# A nanobody against an actinomycete DUF3052 protein

The target is a DUF3052 domain-containing protein from Actinomycetes, possibly one domain of a longer chain. Its site combines acidic loops and helices with a tryptophan and other nonpolar surface.

Target sequence: MSATAGQAQSERSLAERLGFKASQVVQEIGYDDDCDEELRRSIEAVIGGELVDEDYEDVVDVVVLWWRDEDGDLVDGLVEARTSLADGGHIWLLTPKVGREGHVEPSDIGESAPTAGLSQTSSMSAAQDWSGTRLVAPKVRR

Starting nanobody: QVQLVESGGGLVQAEGSLRLSCLVSGDIFSRAILGWYRQAPGKQREFVARIFAGGFSTYADSVRGRFTISKDNSKKTLYLQMGSLQPEDTAVYYCRLRRGGGYWGQGTQVTVSS

Structure prediction before any mutation:
């Protein structure tokens, strides 16, 4: 009983710590069998719906981008993730943690995000094997 | 069990074109991340191109603008259209499906003569 309650609370805590909110439309890009299913279920529980896939053709509030070093140029991935993002929306860039296959160096994220027109606002452990980096488009001045 | 079979390699003159195919057995083709890699003699295997489930594609800088990755879900076939080929593109080309710890084909030889 206590173990079950603790697990359920932990799952909500994952998506809640990442700041997901009810009724958000969340697009998932880069899904594959190395992704964390507990995190995915936690996000769906908080937003009250399924993640939309890469074929979704409307505006989204958040993009969850699963990215491994071998997936290619990170700038290209970030530009793709921005395509359907609403004004005021953000990207959660999920990358394998240090020591895991496909690990993405924080310095590469720091170089790629500004090139894609994005700023990092936070970074945290998103799941057991995945780091999360929150990225937003900065306010444009004239 | 997943099997990948490459075809379409061969000998081509510089500035020529080739289209590689990779037939994938199994029901997971349309949902998988798929890619092309290559290995020249004496070098490490390197990334060439990748296509995500919805069709978004990425490329190595060395092939960007010359190569196009694509797929046909109904035929379970991954493609690599290679244009403006140069001798430096000579390699064994492999297709890869990531799921299940990663699957590789046996490779197809591409040789570009000057």

All structures and binding effects here are computed, and none is measured. Residues are numbered sequentially along each chain, without an antibody numbering scheme. Every swap is in the 114-residue binder, whose binding loops are CDR1, CDR2 and CDR3. Each design is built from and compared with the incumbent, the best design so far.

## The CDRs across the site

What follows from isoleucine 33 to leucine in CDR1, with glycine 100 to proline in CDR3?

Prediction: The design scores level with the incumbent, which stays. Leu33 keeps isoleucine's contact with target Asp32 but leaves Gly30. Pro100, lacking an amide hydrogen, rests against target Asp33 where glycine made a backbone hydrogen bond. A new backbone bond from binder Ala53 to target Glu54 may compensate.

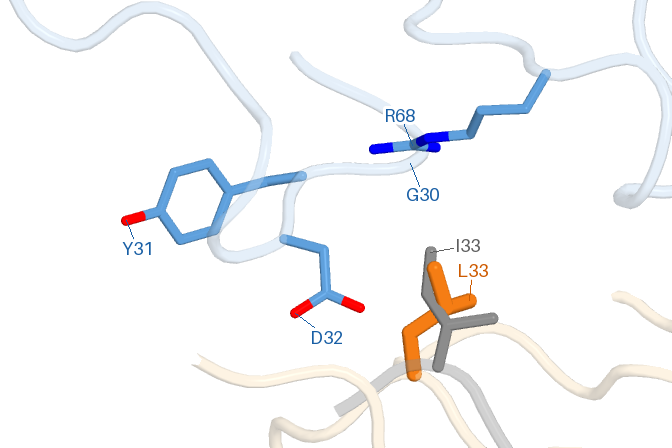
Isoleucine 33 to leucine, with the old side chain gray, the new one orange, and target Gly30, Tyr31, Asp32 and Arg68 blue. Dashes in these pictures mark polar contacts in a single prediction; only those that persist from model to model count as bonds in the text.

How about phenylalanine 52 to asparagine in CDR2, with glycine 100 to arginine?

Prediction: The pair is predicted to impair binding and is dropped. The model finds no reliable placement for the binder. Phe52 lies against target Gly30, Trp67 and Asp71, a surface that small, polar asparagine may cover poorly, though Arg100 could also be responsible.

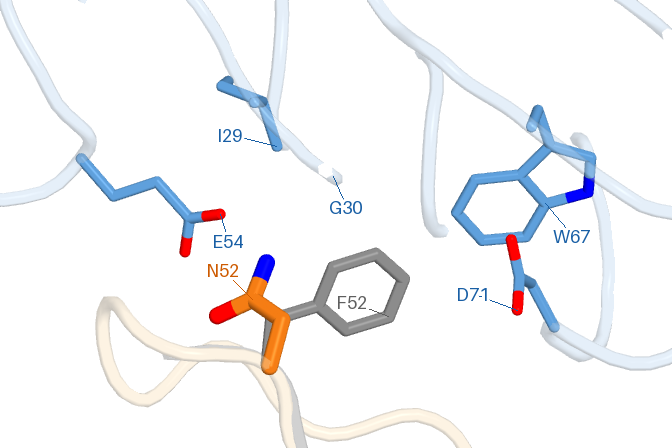
Phenylalanine 52 to asparagine, overlaid on the earlier pose, near target Gly30, Trp67 and Asp71.

What do isoleucine 33 to tryptophan and, in CDR2, glycine 54 to aspartate do?

Prediction: This design scores below the incumbent and is discarded. Its position on the target is uncertain. Tryptophan may crowd the space by target Gly30 and Asp32, while aspartate puts negative charge where glycine's backbone bonds to target Glu54.

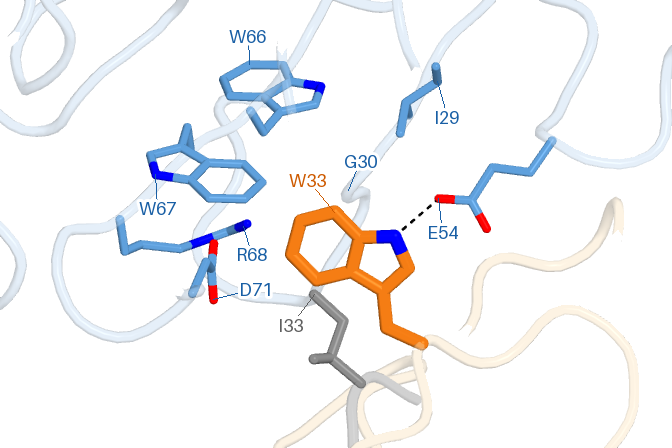
Isoleucine 33 to tryptophan among target Gly30, Trp67, Arg68 and Asp71.

And phenylalanine 52 to leucine, with arginine 98 to asparagine in CDR3?

Prediction: The variant is predicted to bind more weakly, so the incumbent holds. The swaps remove both the ring beside target Trp67 and the arginine that forms salt bridges with target Asp32, Glu70 and Asp71. Without a trustworthy pose, the contacts cannot show which matters.

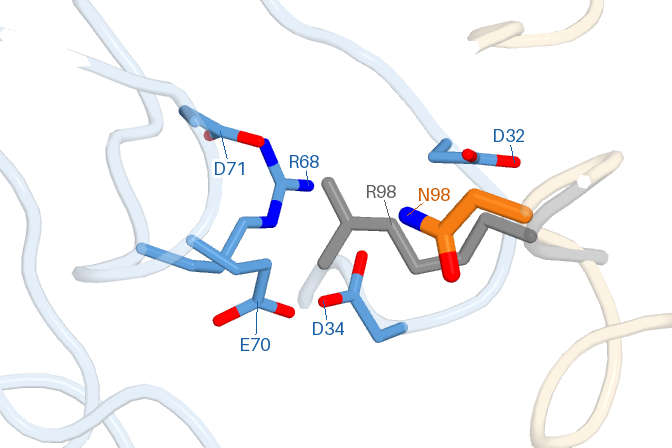
Arginine 98 to asparagine, overlaid on the earlier pose, near target Asp32, Arg68, Glu70 and Asp71.

## Facing target Glu70 and Asp71

What happens with arginine 50 to serine in CDR2 and arginine 98 to glycine?

Prediction: Together they are predicted to stabilize the complex greatly, and this becomes the incumbent. Both arginines lose their salt bridges to target Asp71, and their replacements hardly reach the target. The positive charge of Arg98 also no longer sits beside target Arg68. Elsewhere, binder Ile33 gains a backbone hydrogen bond to target Asp32, Phe52 reaches target Ile29, and Arg99 meets target Arg68. Shedding bulk may let the loops settle better, though neither swap can be credited alone.

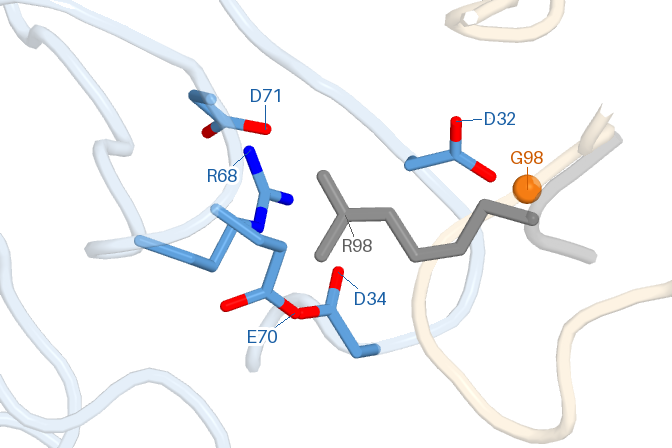
Arginine 98 to glycine beside target Asp32, Arg68, Glu70 and Asp71.

What comes of serine 50 to arginine, with alanine 53 to serine in CDR2?

Prediction: The result scores far below the incumbent and is dropped. Arg50 regains its bond to the target Glu70 backbone and its salt bridge with Asp71, while Ser53 hydrogen-bonds to target Glu54. These contacts do not explain the loss. Burying polar groups costs them their water, which the new bonds may not repay.

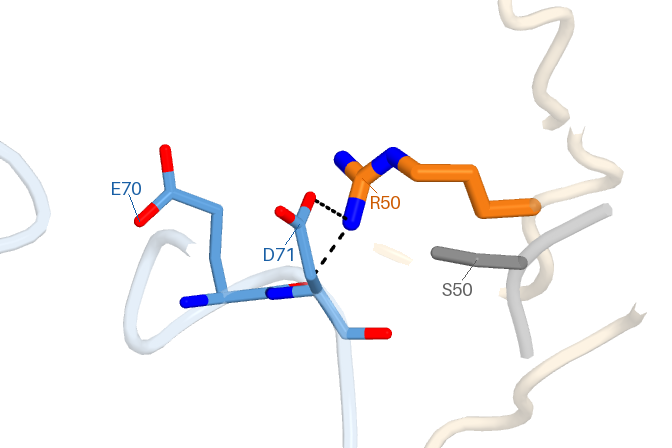
Serine 50 to arginine beside target Glu70 and Asp71.

## CDR1 along the acidic loop

How does isoleucine 33 to threonine fare alone?

Prediction: It is predicted to destabilize the complex severely and is not kept. Isoleucine lies against target Gly30 and Asp32 and bonds to Asp32 through its backbone. Threonine offers a hydrogen bond to Asp32 but loses the packing, suggesting that this position needs nonpolar bulk of the right shape.

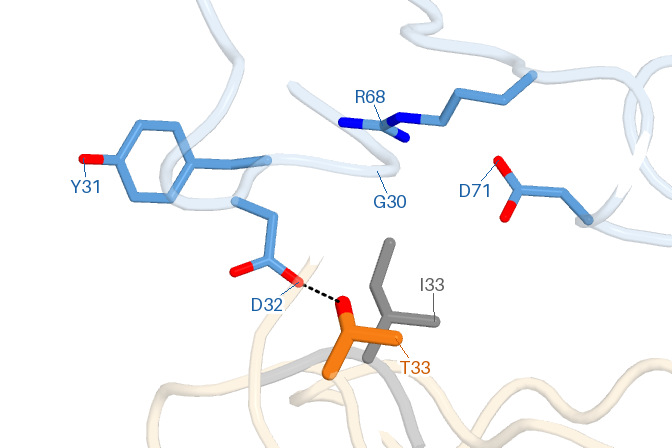
Isoleucine 33 to threonine near target Gly30, Tyr31 and Asp32.

What about alanine 32 to arginine, next door?

Prediction: The swap is predicted to improve binding and is carried forward. Alanine only grazes target Asp32, whereas arginine forms salt bridges with target Asp32 and Asp33 and lies along the latter. Reaching these carboxylates with a complementary side chain probably explains the gain.

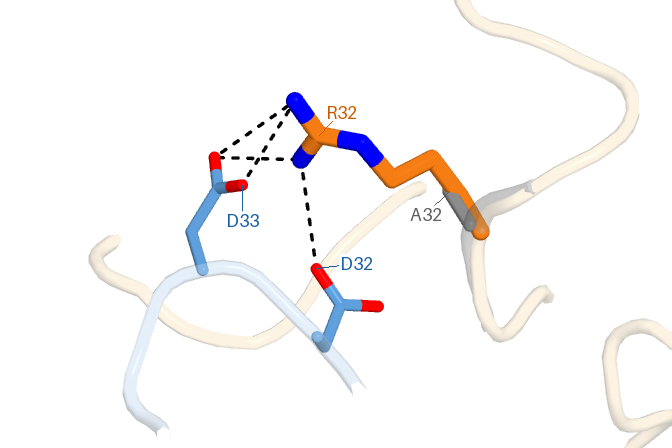
Alanine 32 to arginine beside target Asp32 and Asp33.

## The Trp67 patch and the surrounding loops

What is the effect of phenylalanine 52 to isoleucine with glycine 54 to phenylalanine?

Prediction: The design scores far below the incumbent, which remains. Phe52 spans target Ile29, Gly30, Glu54, Trp67 and Asp71, but isoleucine reaches only Trp67 and Asp71. Phe54 meets target Ile29 and Glu80 while losing glycine's backbone bond to Glu54. A ring at 54 apparently cannot make up for these losses.

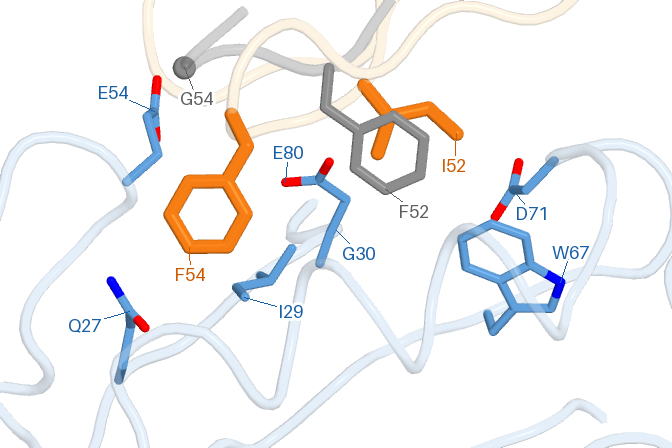
Phenylalanine 52 to isoleucine and glycine 54 to phenylalanine near target Ile29, Glu54, Trp67 and Glu80.

How do arginine 31 to lysine in CDR1 and phenylalanine 52 to methionine compare?

Prediction: This variant is predicted to bind more weakly and is set aside. Either residue at 31 merely brushes target Tyr31. Methionine keeps target Gly30 and Trp67 but gives up Ile29, Glu54 and Asp71, making the missing ring the likelier cause.

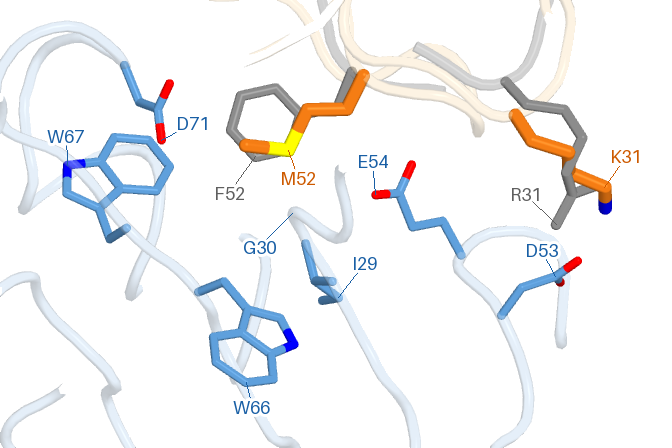
Phenylalanine 52 to methionine, made with arginine 31 to lysine, near target Ile29, Gly30 and Trp67.

What results from arginine 32 to alanine with arginine 99 to glycine in CDR3?

Prediction: The pair is predicted to impair binding, so both arginines stay. Ala32 forfeits the salt bridges whose arrival helped earlier. Arg99 lies along target Asp32, Arg68 and Glu70 and pairs with Asp71, whereas glycine makes only a backbone bond to Asp32. Binder Arg96 also loses its salt bridge with target Glu70. How much Gly99 itself costs is unclear.

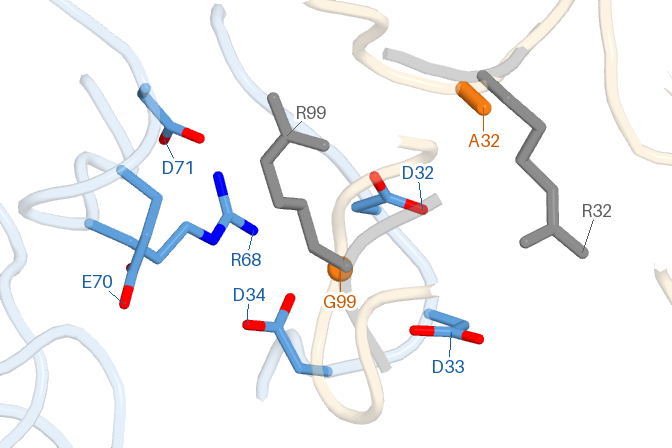
Arginine 99 to glycine and arginine 32 to alanine near target Asp32, Asp33, Glu70 and Asp71.

And serine 50 to glycine with phenylalanine 52 to leucine?

Prediction: These swaps are predicted to destabilize the complex and are dropped. In the incumbent, Ser50 bonds to the target Asp71 backbone, while glycine makes no lasting contact. Leu52 retains only target Gly30 and Glu54. Binder Thr58 reaches target Trp67, but Phe56 leaves it and framework Tyr37 loses its bond to the target Glu70 backbone, suggesting a wider shift.

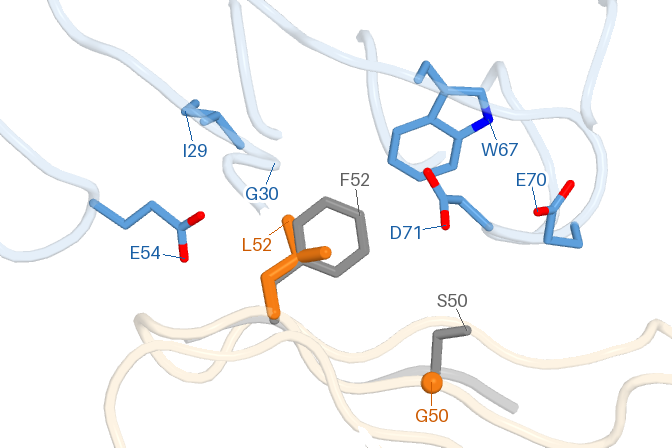
Phenylalanine 52 to leucine and serine 50 to glycine near target Gly30, Trp67 and Asp71.

What about arginine 31 to glutamine with arginine 32 to histidine?

Prediction: The design scores above the incumbent and replaces it. Gln31 stays at the fringe of target Tyr31. His32 trades the salt bridges with target Asp32 and Asp33 for a hydrogen bond to Asp32. The contacts do not explain the gain, but they suggest that a polar partner can serve here without a full charge.

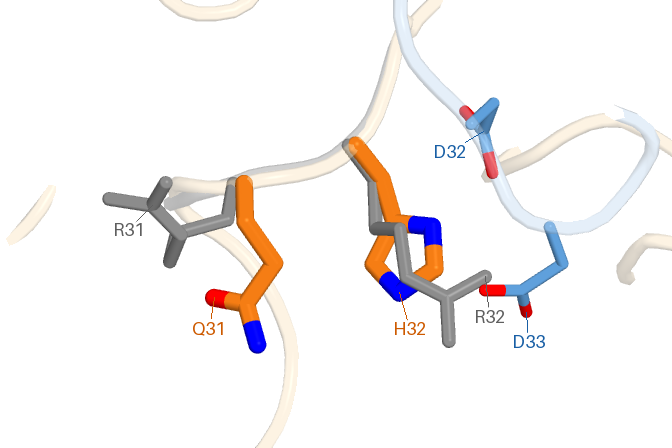
Arginine 32 to histidine, made with arginine 31 to glutamine, beside target Asp32 and Asp33.

What do isoleucine 33 to glycine and phenylalanine 52 to lysine bring?

Prediction: Far weaker binding is predicted, and the incumbent stands. The binder can no longer be placed with confidence. Both original side chains cover target Gly30, so the swaps plausibly leave a gap while putting a charge near target Trp67.

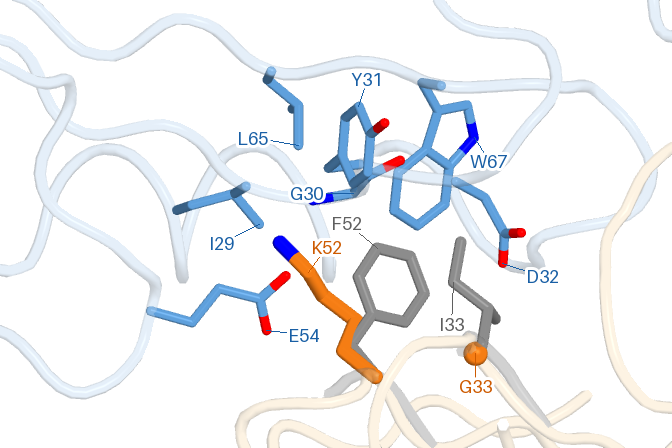
Phenylalanine 52 to lysine and isoleucine 33 to glycine, overlaid on the earlier pose, near target Gly30, Asp32 and Trp67.

What does phenylalanine 52 to isoleucine do by itself?

Prediction: It scores far below the incumbent and is discarded. Broad coverage shrinks to glancing contact with target Gly30 and Trp67. Binder Tyr37 and Arg96 lose hold of target Glu70, and Thr58 no longer rests on target Asp76. This lone swap suggests that the flat ring seats the binder in a way that greasiness alone cannot.

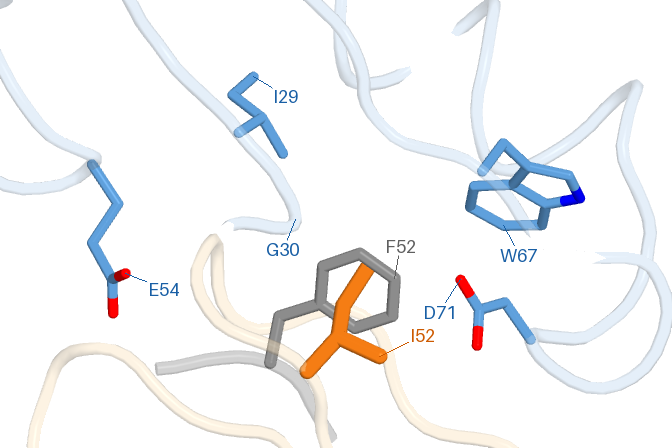
Phenylalanine 52 to isoleucine among target Ile29, Gly30, Glu54, Trp67 and Asp71.

## Farther along CDR2, and CDR3

What follows from phenylalanine 56 to leucine in CDR2 with arginine 96 to tyrosine in CDR3?

Prediction: The pair is predicted to impair binding heavily and is not adopted. Phe56 covers target Trp67, Asp76, Gly77 and Glu80, while leucine keeps only Glu80. Tyr96 has no steady partner where arginine paired with target Glu70. Binder Thr58 also shifts its bonds from target Asp73 and Asp76 to the Asp71 backbone. Either swap could drive the loss.

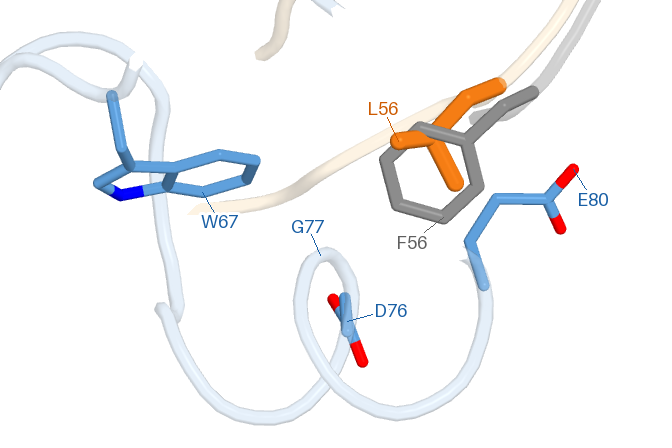
Phenylalanine 56 to leucine near target Trp67, Asp76, Gly77 and Glu80.

How does tyrosine 59 to asparagine, in CDR2, fare?

Prediction: It scores about even with the incumbent, which is retained. Tyrosine skims target Asp73 and Asp76, and asparagine only Asp76. Binder Thr58 loses its bond to the target Asp73 backbone at little apparent cost. The tolerance probably reflects how peripheral position 59 is.

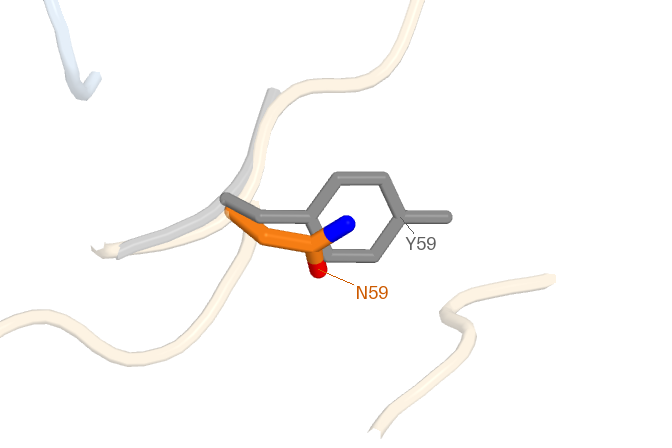
Tyrosine 59 to asparagine, with no target residue close enough to be drawn.

What happens with isoleucine 33 to histidine and arginine 99 to tyrosine?

Prediction: They are predicted to destabilize the complex sharply and are dropped. His33 keeps the backbone bond to target Asp32 but leaves Gly30. Tyr99 lies broadly across target Asp32, Asp34, Arg68, Glu70 and Asp71, replacing the Asp71 salt bridge with a hydrogen bond. CDR3 gains backbone bonds to target Asp33, but binder Tyr37, Ser50 and Thr58 lose their bonds to the backbone of target Glu70, Asp71 and Asp73. The new contacts seem not to offset those lost.

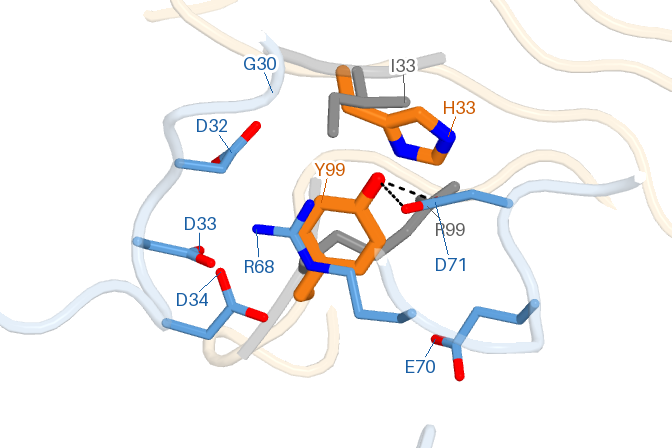
Arginine 99 to tyrosine and isoleucine 33 to histidine near target Gly30, Asp32, Arg68 and Asp71.

## The whole interface

The best design carries arginine 31 to glutamine, alanine 32 to histidine, arginine 50 to serine and arginine 98 to glycine. It scores far above the start, with a confidently modelled interface.

Final nanobody: QVQLVESGGGLVQAEGSLRLSCLVSGDIFSQHILGWYRQAPGKQREFVASIFAGGFSTYADSVRGRFTISKDNSKKTLYLQMGSLQPEDTAVYYCRLGRGGGYWGQGTQVTVSS

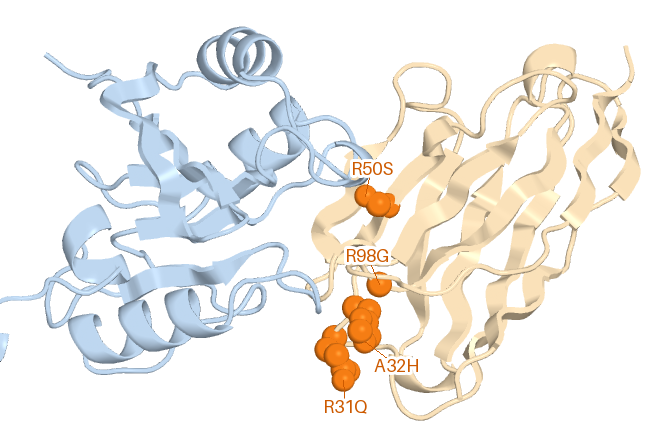
The final complex, with the target pale blue, the binder pale orange and the side chains that differ from the start as orange spheres.

The predictions favor a nonpolar center, with binder Phe52 spanning target Ile29, Gly30 and Trp67, and Ile33 over target Gly30. Phe56 extends it toward target Gly77, though it is never swapped alone. Around this center they favor a polar partner for target Asp32 at binder position 32, small residues at 50 and 98, and Gly54 with its backbone bond to target Glu54.

The favored design also keeps binder Arg64, Arg96 and Arg99 paired with target carboxylates, and Tyr37, Ser50 and Thr58 bonded to the target backbone. Position 59 appears tolerant. The predictions argue against losing the ring at 52, putting a polar residue at 33, or crowding arginines against target Asp71 simply because the site is acidic.